Our target was an AraC-type arabinose-binding/dimerisation domain-containing protein from Actinomycetes.

Target sequence: MLIRLDDPPAVANVGVGVHGTTGLRDVFELPDLWQLHLYGYAAELTVGDTTHAIRPGRVSLIPPGARVEYRYRGRSEHLYAHFSAPGRARRAAYP

Starting minibinder: QALLKVEFEPIVILSSSPVFRPGQPPTMEDYLKTLEQLKDDVEKKIEEEDDDDEDERDFYRFLLSLFDRIIDAVEKKIKEEQ

Here is the predicted structure of the unmutated complex.
Amino acid sequence: MLIRLDDPPAVANVGVGVHGTTGLRDVFELPDLWQLHLYGYAAELTVGDTTHAIRPGRVSLIPPGARVEYRYRGRSEHLYAHFSAPGRARRAAYP
Amino acid sequence: QALLKVEFEPIVILSSSPVFRPGQPPTMEDYLKTLEQLKDDVEKKIEEEDDDDEDERDFYRFLLSLFDRIIDAVEKKIKEEQ
Repeated sequence: MLIRLDDPPAVANVGVGVHGTTGLRDVFELPDLWQLHLYGYAAELTVGDTTHAIRPGRVSLIPPGARVEYRYRGRSEHLYAHFSAPGRARRAAYP
Repeated sequence: QALLKVEFEPIVILSSSPVFRPGQPPTMEDYLKTLEQLKDDVEKKIEEEDDDDEDERDFYRFLLSLFDRIIDAVEKKIKEEQ
């Protein structure tokens, strides 16, 4: 995936989030914004058909329009940012 | 394997800082600390990467730019909450 580096990204939102207290699964999709998450917990993250392990200290970047599903194991704290990036997000092939 | 198609996710960044501690919610100041550590980790990666991996170095430079913009936003939020 390619990102143009000519312009800096524009941050729309930052914060501290807590999930996994009212349910153990969430599905998110931001149609127009990238998502950065810095994780303080262990869980599973599914993007498309691929499931990734989350662990404390890991970071993820999720492009706009991607549907993501989290499976928490309990109280799940993270740091987040939502941002727009100039240029086009480019994906590898979606087989 | 996650290595097959995901240059952006998940990104494994090693942190030696205990900013995320069990049973203690992070603060916006913890956020700043974490971002500074991540910047150091990424700068080290740029120094360690071979010149042949220009795309990976460009990605790390993008991350540094992104972290700087996030730091600005977090500092602004801290000031607003006083």

Every structure and every change in binding came from prediction, not from measurement.

## Mutant 1

We began with Glu9Gly/Gln24Ile/Tyr31Ile. The binder's loop residues Glu9 and Gln24 only grazed the target. Its Tyr31, on the first helix, lay against target Gly15, Leu38, Leu79 and Tyr80 and hydrogen-bonded to the Tyr80 backbone.

Under these mutations, the predicted interface became neither stronger nor weaker, so the baseline stayed. Isoleucine, lacking a hydroxyl, kept only the contact with target Leu79. The binder shifted, and its Ile11 reached target Leu45, Val47 and Ile62, perhaps compensating.

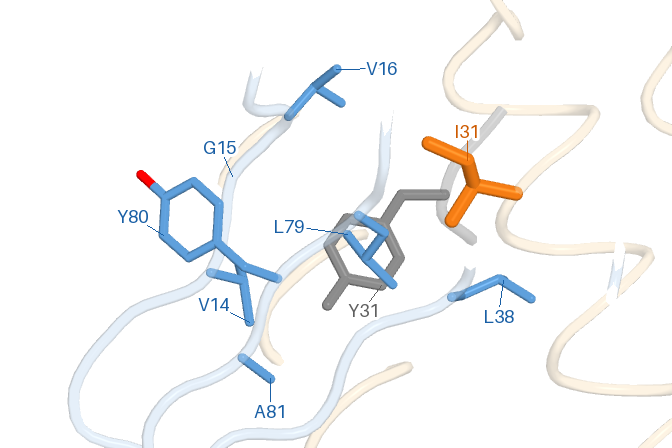
Tyr31Ile near target Leu38, Leu79 and Tyr80, with the old side chain gray, the new one orange and target residues blue. Only one of the repeated predictions is pictured each time, with dashes for its possible hydrogen bonds; the discussion ignores those that don't recur across predictions.

## Mutant 2

Next came Val6Tyr/Leu38Trp/Asp58Tyr. Binder Val6, on the first strand, had no steady partner. On the helices, binder Leu38 touched target Leu38 and Val59, and Asp58 touched target Leu5.

There was reason to expect about the same binding, and the baseline stood. The tryptophan extended to target Gly57 and Arg58, suggesting room for bulk, while both tyrosines merely brushed the surface.

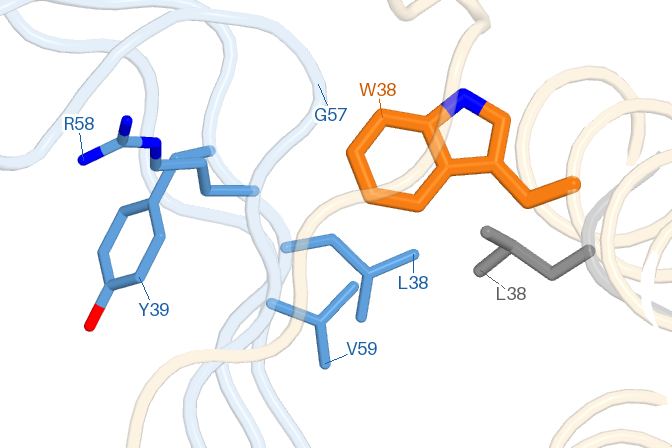
Binder Leu38Trp beside target Leu38, Gly57, Arg58 and Val59.

## Mutant 3

Val6Ile/Pro10Phe/Thr34Gly/Leu66His changed the unengaged Val6, the loop proline beside target His52, and helical residues touching target Leu79 (Thr34) and Pro9 and Phe83 (Leu66).

In this binder, the set reduced predicted binding and was dropped. The phenylalanine sat at target Val47 and Pro63, the glycine lost target Leu79, and binder Phe8 left target Leu61. Those losses may have outweighed the isoleucine's new backbone hydrogen bond to target Met1.

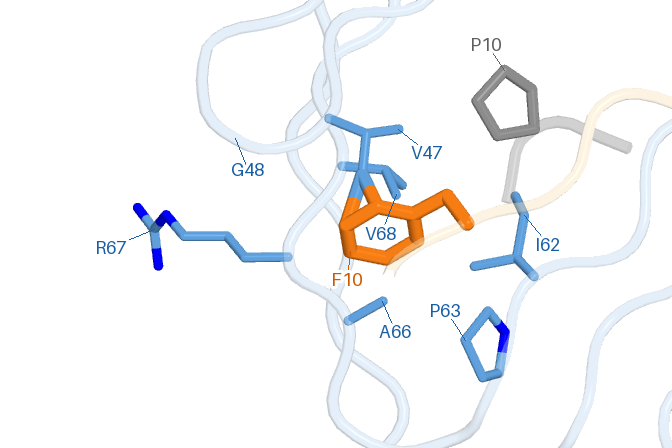
Pro10Phe near target Val47 and Pro63, with the old binder laid onto the new pose.

## Mutant 4

Glu9Lys/Tyr31Pro/Leu38Phe/Phe62Tyr revisited three positions and added binder Phe62, which faced target Ile3, Pro9 and Phe83 from the second helix.

When introduced, these mutations greatly impaired modelled binding. The binder shifted, Pro31 lacked the bond to target Tyr80, and Tyr62 exchanged target Pro9 and Phe83 for Leu5 and Leu61. A proline in a helix and a hydroxyl on a greasy patch were both plausible costs.

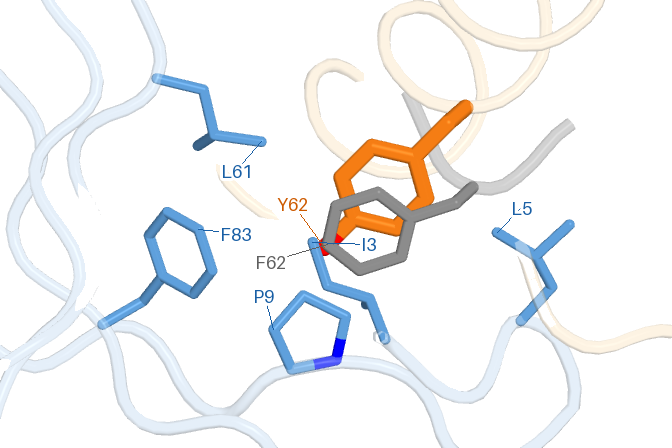
Phe62Tyr among target Ile3, Leu5, Pro9, Leu61 and Phe83.

## Mutant 5

Then came Ala2Glu/Ile11Val/Ala73Phe. Binder Ala2 was unengaged, Ile11 on the second strand skimmed target Val59 to Leu61, and Ala73 on the second helix touched target Val14.

This variant was expected to bind more strongly than the baseline, and replaced it. Binder Glu2 stayed free, Val11 settled against target His52 and Arg58, and Phe73 covered target Val11 through Val14. Binder Leu4 and Val6 also gained backbone hydrogen bonds to target Leu5 and Ile3. Strand pairing and the ring's broad coverage probably helped, though no mutation was tested alone.

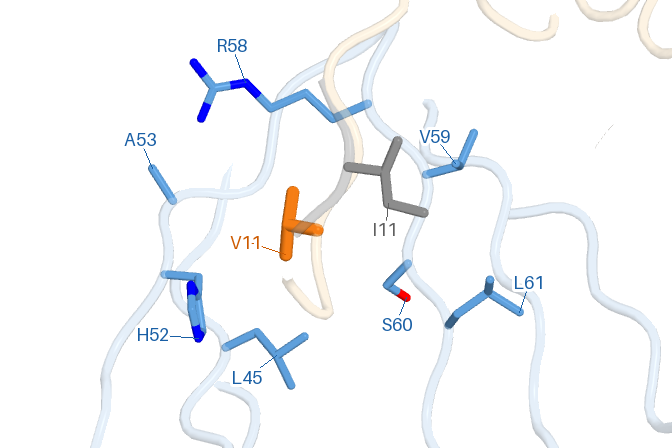
Ile11Val beside target His52, Arg58 and Val59.

## Mutant 6

On that new baseline we had Phe8Ile/Pro10Ala/Phe20Thr/Asp58Glu. Binder Phe8 nestled among target Met1, Leu2, Ile3, Trp34 and Leu61, and Pro10 touched target Met1, Val47 and His52. Loop residue Phe20 covered target Gly40 and Glu77 to Leu79, and Asp58 still met target Leu5.

Under these changes, the computed interface became far weaker. Binder Glu58 kept its partner, but Ile8 moved to target Pro63, Ala10 kept only target Val47, and the threonine came free. The pose shifted and the N-terminal pairing broke, perhaps because smaller side chains anchored it poorly.

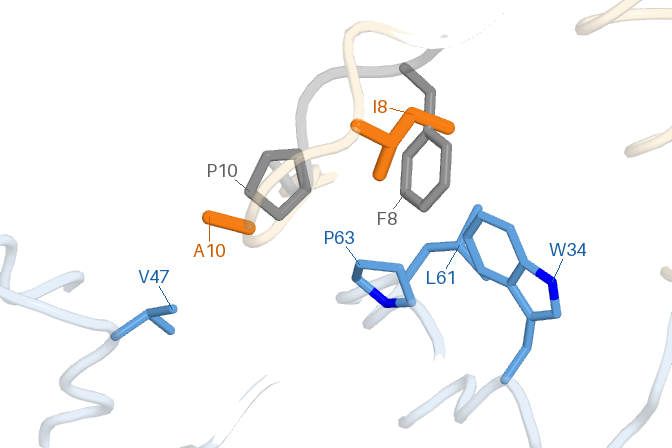
Phe8Ile/Pro10Ala near target Trp34, Val47, Leu61 and Pro63, with the old binder laid onto the new pose.

## Mutant 7

Ser17Gln/Leu38Arg/Phe62Ile replaced a loop serine at target Pro56, the leucine at target Leu38 and Val59, and the ring now over target Ile3, Leu5 and Pro9.

There was reason to expect much weaker binding. In a shifted pose, the glutamine lost contact and the isoleucine lost target Ile3. The arginine hydrogen-bonded to the backbone of target Gly57 but left target Leu38; its charge probably suited that nonpolar patch poorly.

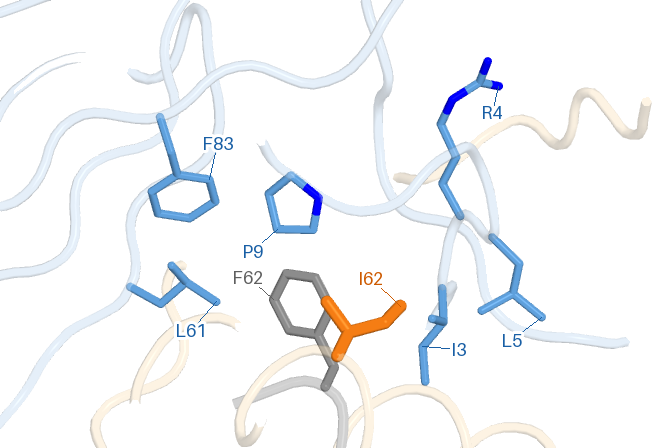
Phe62Ile near target Ile3, Leu5 and Pro9.

## Mutant 8

Leu3Phe/Phe62Leu/Leu66Asn changed the same ring, along with binder Leu3, beside target Arg4 and Asp6, and binder Leu66, against target Pro9 and Phe83.

In this binder, the combination sharply reduced predicted binding. Phe3 met target Leu2 and Arg4, Leu62 kept only target Pro9, and Asn66 only target Phe83. The strand pairing slipped by two residues, with binder Leu4 now bonded to target Ile3. Thinner hydrophobic support from the helix may have allowed that slip.

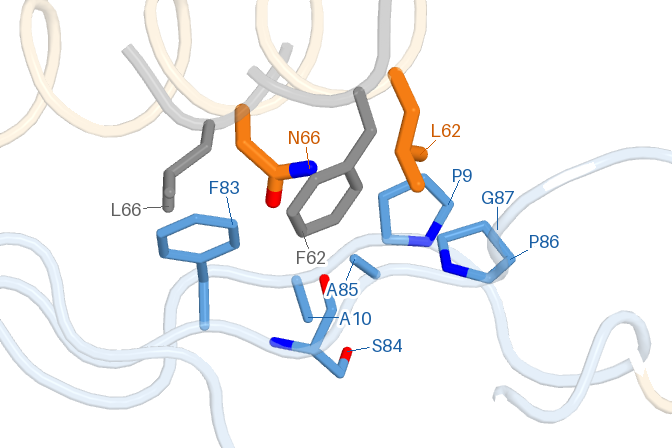
Phe62Leu/Leu66Asn near target Pro9 and Phe83, with the old binder laid onto the new pose.

## Mutant 9

Next was Val6Ile/Pro10Val/Tyr31Ser/Leu66Met. Binder Val6, Pro10 and Tyr31 hydrogen-bonded to the target backbone at Ile3, Leu61 and Tyr80, respectively, while Leu66 rested on target Pro9 and Phe83.

When introduced together, these severely impaired predicted binding. The binder could not be placed reliably, so there were no new contacts to explain why.

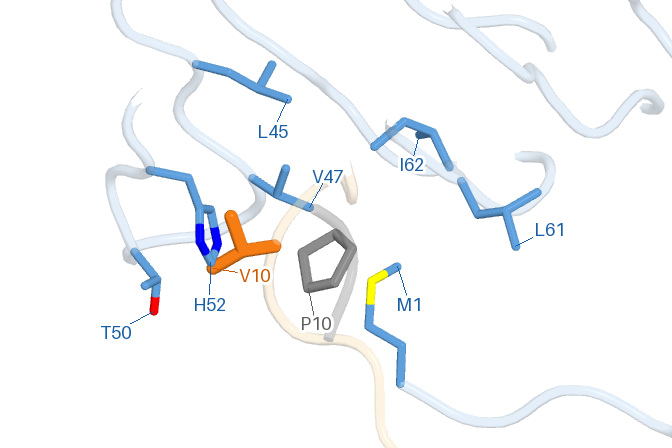
Pro10Val near target Met1, Val47, His52 and Leu61, with the variant laid onto the earlier design's pose.

## Mutant 10

Leu4Phe/Glu7Pro/Pro10Lys/Phe59Leu altered binder residues that met target Leu5, Leu2, the Met1/Val47/His52 patch and Leu61, in that order.

This variant was expected to bind more weakly than the baseline. The binder moved, the first three replacements had no lasting partners, and Leu59 only grazed target Leu61. Proline lacks an amide hydrogen and restricts the backbone, so at position 7 it may have disrupted the strand.

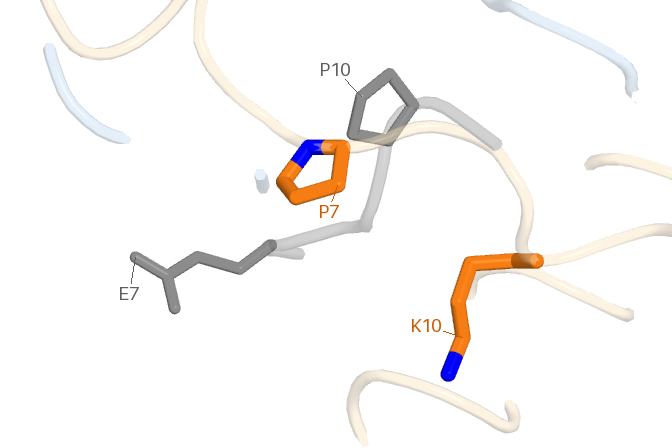
Pro10Lys and Glu7Pro, with the old binder laid onto the new pose and no target residue close enough to draw.

## Mutant 11

Then came Gln1Gly/Leu3Gln/Lys5Arg/Val12Ile. Binder Gln1 was free, Leu3 touched target Arg4 and Asp6, Lys5 lay against the similarly charged target Arg4, and Val12 paired backbones with target Val59.

Under these mutations, the predicted interface became stronger, giving us a new baseline. Binder Ile12 preserved the pairing, Arg5 stayed beside the positive charge, Gln3 let go, and Gly1 made only faint contact. Binder Phe59 gained target Ile3. Fuller hydrophobic packing was one possibility, but the contacts did not clearly explain the gain.

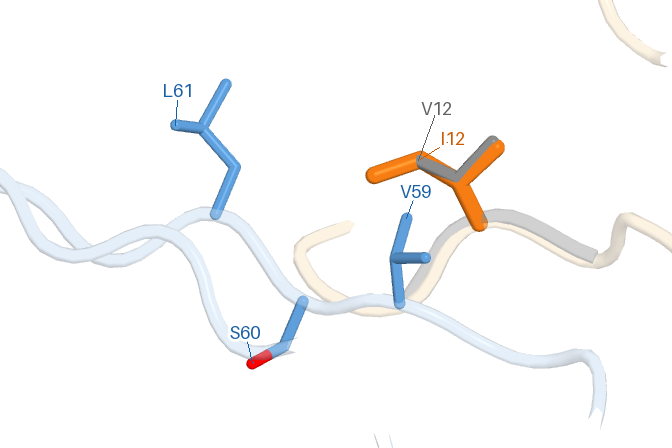
Val12Ile alongside target Val59, Ser60 and Leu61.

## Mutant 12

Phe8Glu/Leu14Val/Arg69Ser replaced the ring among target Met1, Ile3, Trp34 and Leu61, a loop leucine backbone-bonded to target Gly57, and a helical arginine against target Pro9.

There was reason to expect far weaker binding. The serine hydrogen-bonded to the backbone of target Pro9, but the valine lost its bond, the glutamate left the cluster, and the strand pairing slipped. The cost of burying a carboxylate was a likely contributor.

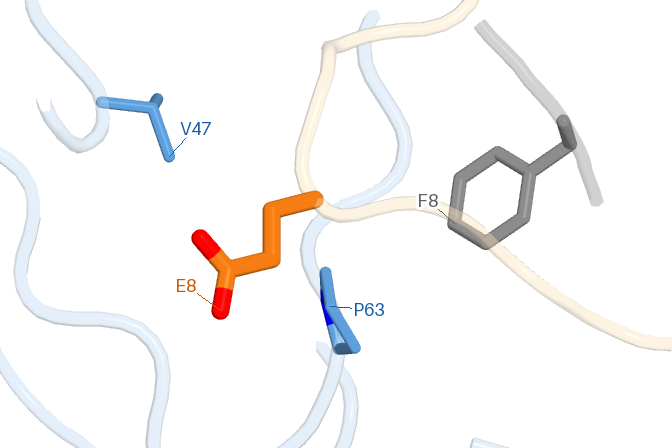
Phe8Glu near target Val47 and Pro63, with the old binder laid onto the new pose.

## Mutant 13

Next we had Pro18Lys/Thr34Val/Leu38Ile/Phe73Met. Binder Pro18, in a loop, touched target Leu38, Tyr39 and Leu79. Binder Thr34 and Leu38 shared that patch, and Phe73 spanned target Val11 through Val14.

In this binder, the set reduced computed binding. The pose shifted, the lysine came free, the valine swapped target Leu79 for Leu38, the isoleucine kept only target Val59, and the methionine lost target Ala12. Flexible chains may have fitted these surfaces less well than rings.

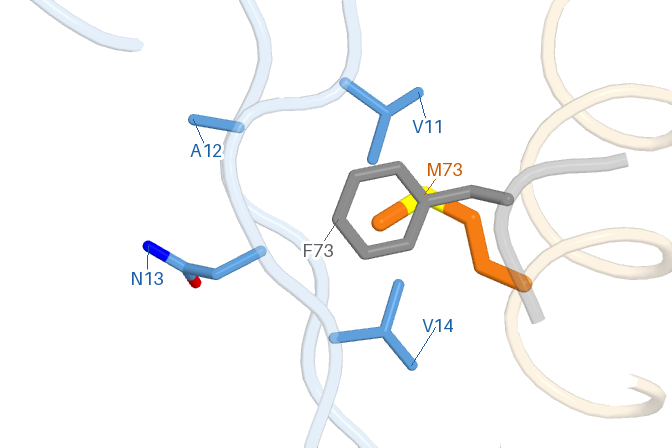
Phe73Met over target Val11, Ala12, Asn13 and Val14.

## Mutant 14

Val6Phe/Pro18Val/Thr34Leu changed the valine paired with target Ile3 and resting on target Leu5, plus the proline and threonine at target Leu79.

When introduced, these greatly impaired modelled binding. Phe6 ended up at target Arg90, Val18 hardly reached target Gly57, and Leu34 moved to target Leu38, Gly57 and Val59. Binder Ile12 paired with target Leu61, suggesting that added bulk had pushed the strands out of register.

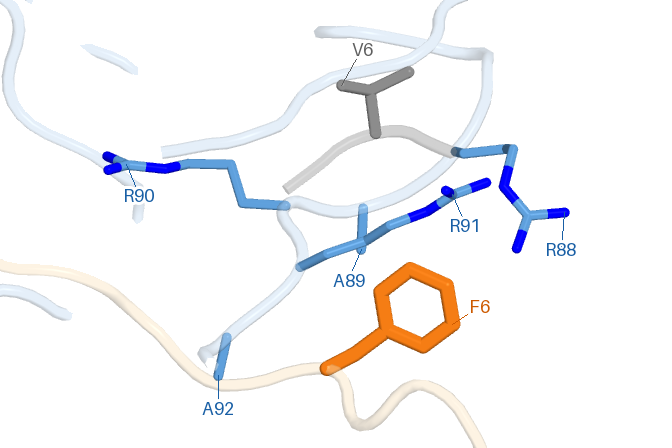
Val6Phe near target Arg88 through Ala92, with the old binder laid onto the new pose.

## Mutant 15

Leu4Tyr/Val6Tyr/Tyr31Ile/Ile70Val altered the residues paired with target Leu5 and Ile3, the tyrosine bonded to target Tyr80, and a helical isoleucine on target Ala81.

This variant was expected to bind far more weakly than the baseline. Tyr6 stayed paired with target Ile3, and Val70 touched target Val14 and Ala81. However, binder Tyr4 lost its backbone bond and Ile31 kept only target Leu79. Tyr31Ile and Val6Tyr had each appeared in neutral mutants, so the cost probably depended on the accompanying mutations or the newer baseline.

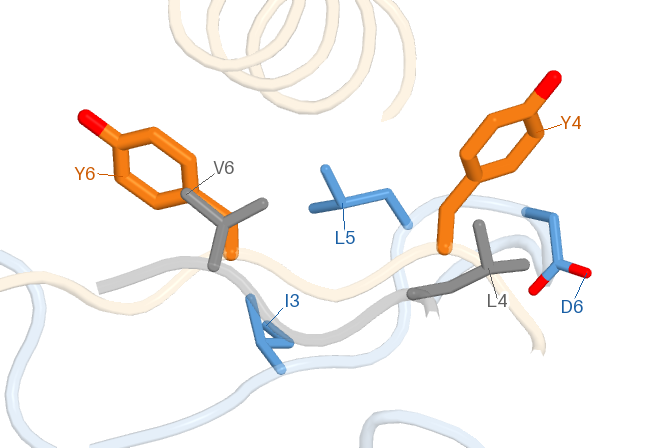
Leu4Tyr/Val6Tyr beside target Ile3, Leu5 and Asp6.

## Mutant 16

Pro10Leu/Phe59Tyr/Ile70Val replaced the proline at target Met1, Val47 and His52, the helical ring on target Ile3 and Leu61, and the isoleucine on target Ala81.

Under these mutations, the predicted interface became far weaker. All three replacements made only glancing contact, the binder shifted, and its Leu4 lost the bond to target Leu5. Losing proline's rigidity between the strands may have contributed.

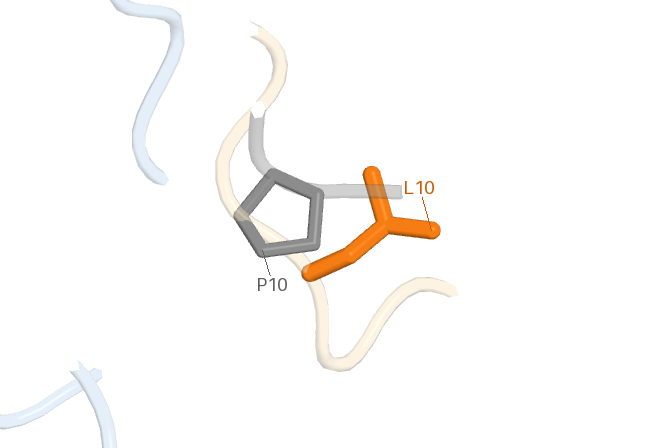
Pro10Leu, with the old binder laid onto the new pose and no target residue close enough to draw.

## What the predictions favored

The best design carried Ala2Glu/Ile11Val/Ala73Phe and Gln1Gly/Leu3Gln/Lys5Arg/Val12Ile. It was predicted to bind better than the start, with a confidently modelled interface.

Final sequence: GEQLRVEFEPVIILSSSPVFRPGQPPTMEDYLKTLEQLKDDVEKKIEEEDDDDEDERDFYRFLLSLFDRIIDFVEKKIKEEQ

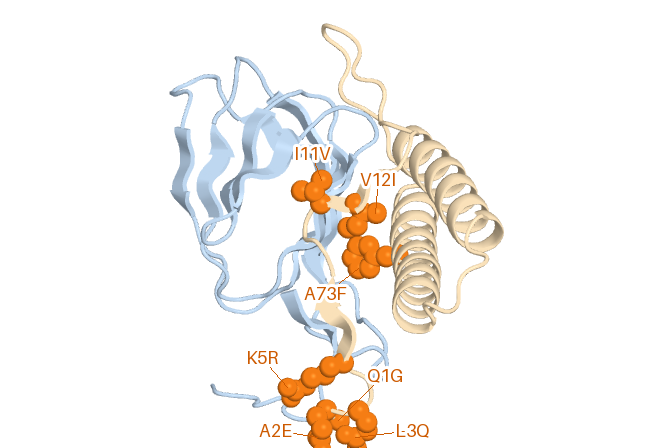
The whole final complex, with the target pale blue, the binder pale orange and side chains that differ from the start as orange spheres.

So what did this target want? The predictions favored backbone pairing along two edges: binder Leu4, Val6 and Phe8 with target Leu5, Ile3 and Met1, and binder Pro10, Ile12 and Leu14 with target Leu61, Val59 and Gly57. That arrangement went with phenylalanine at binder position 8, proline at 10, and branched nonpolar side chains at 11 and 12.

They also favored hydrophobic cover. Binder Phe59, Phe62 and Leu66 lay over target Ile3, Pro9, Leu61 and Phe83, and an aromatic ring at binder position 73 spanned target Val11 through Val14. Binder Pro18, Phe20, Tyr31, Thr34 and Leu38 surrounded target Leu38 and Leu79, with the tyrosine adding a hydrogen bond.

The predictions argued against putting charged or small polar residues at the hydrophobic anchors, and against disturbing the strand register. Every mutant that replaced binder Phe8, Pro10, Thr34, Phe62 or Leu66 fared worse, although mutations always came in groups, so each position's share remained an inference.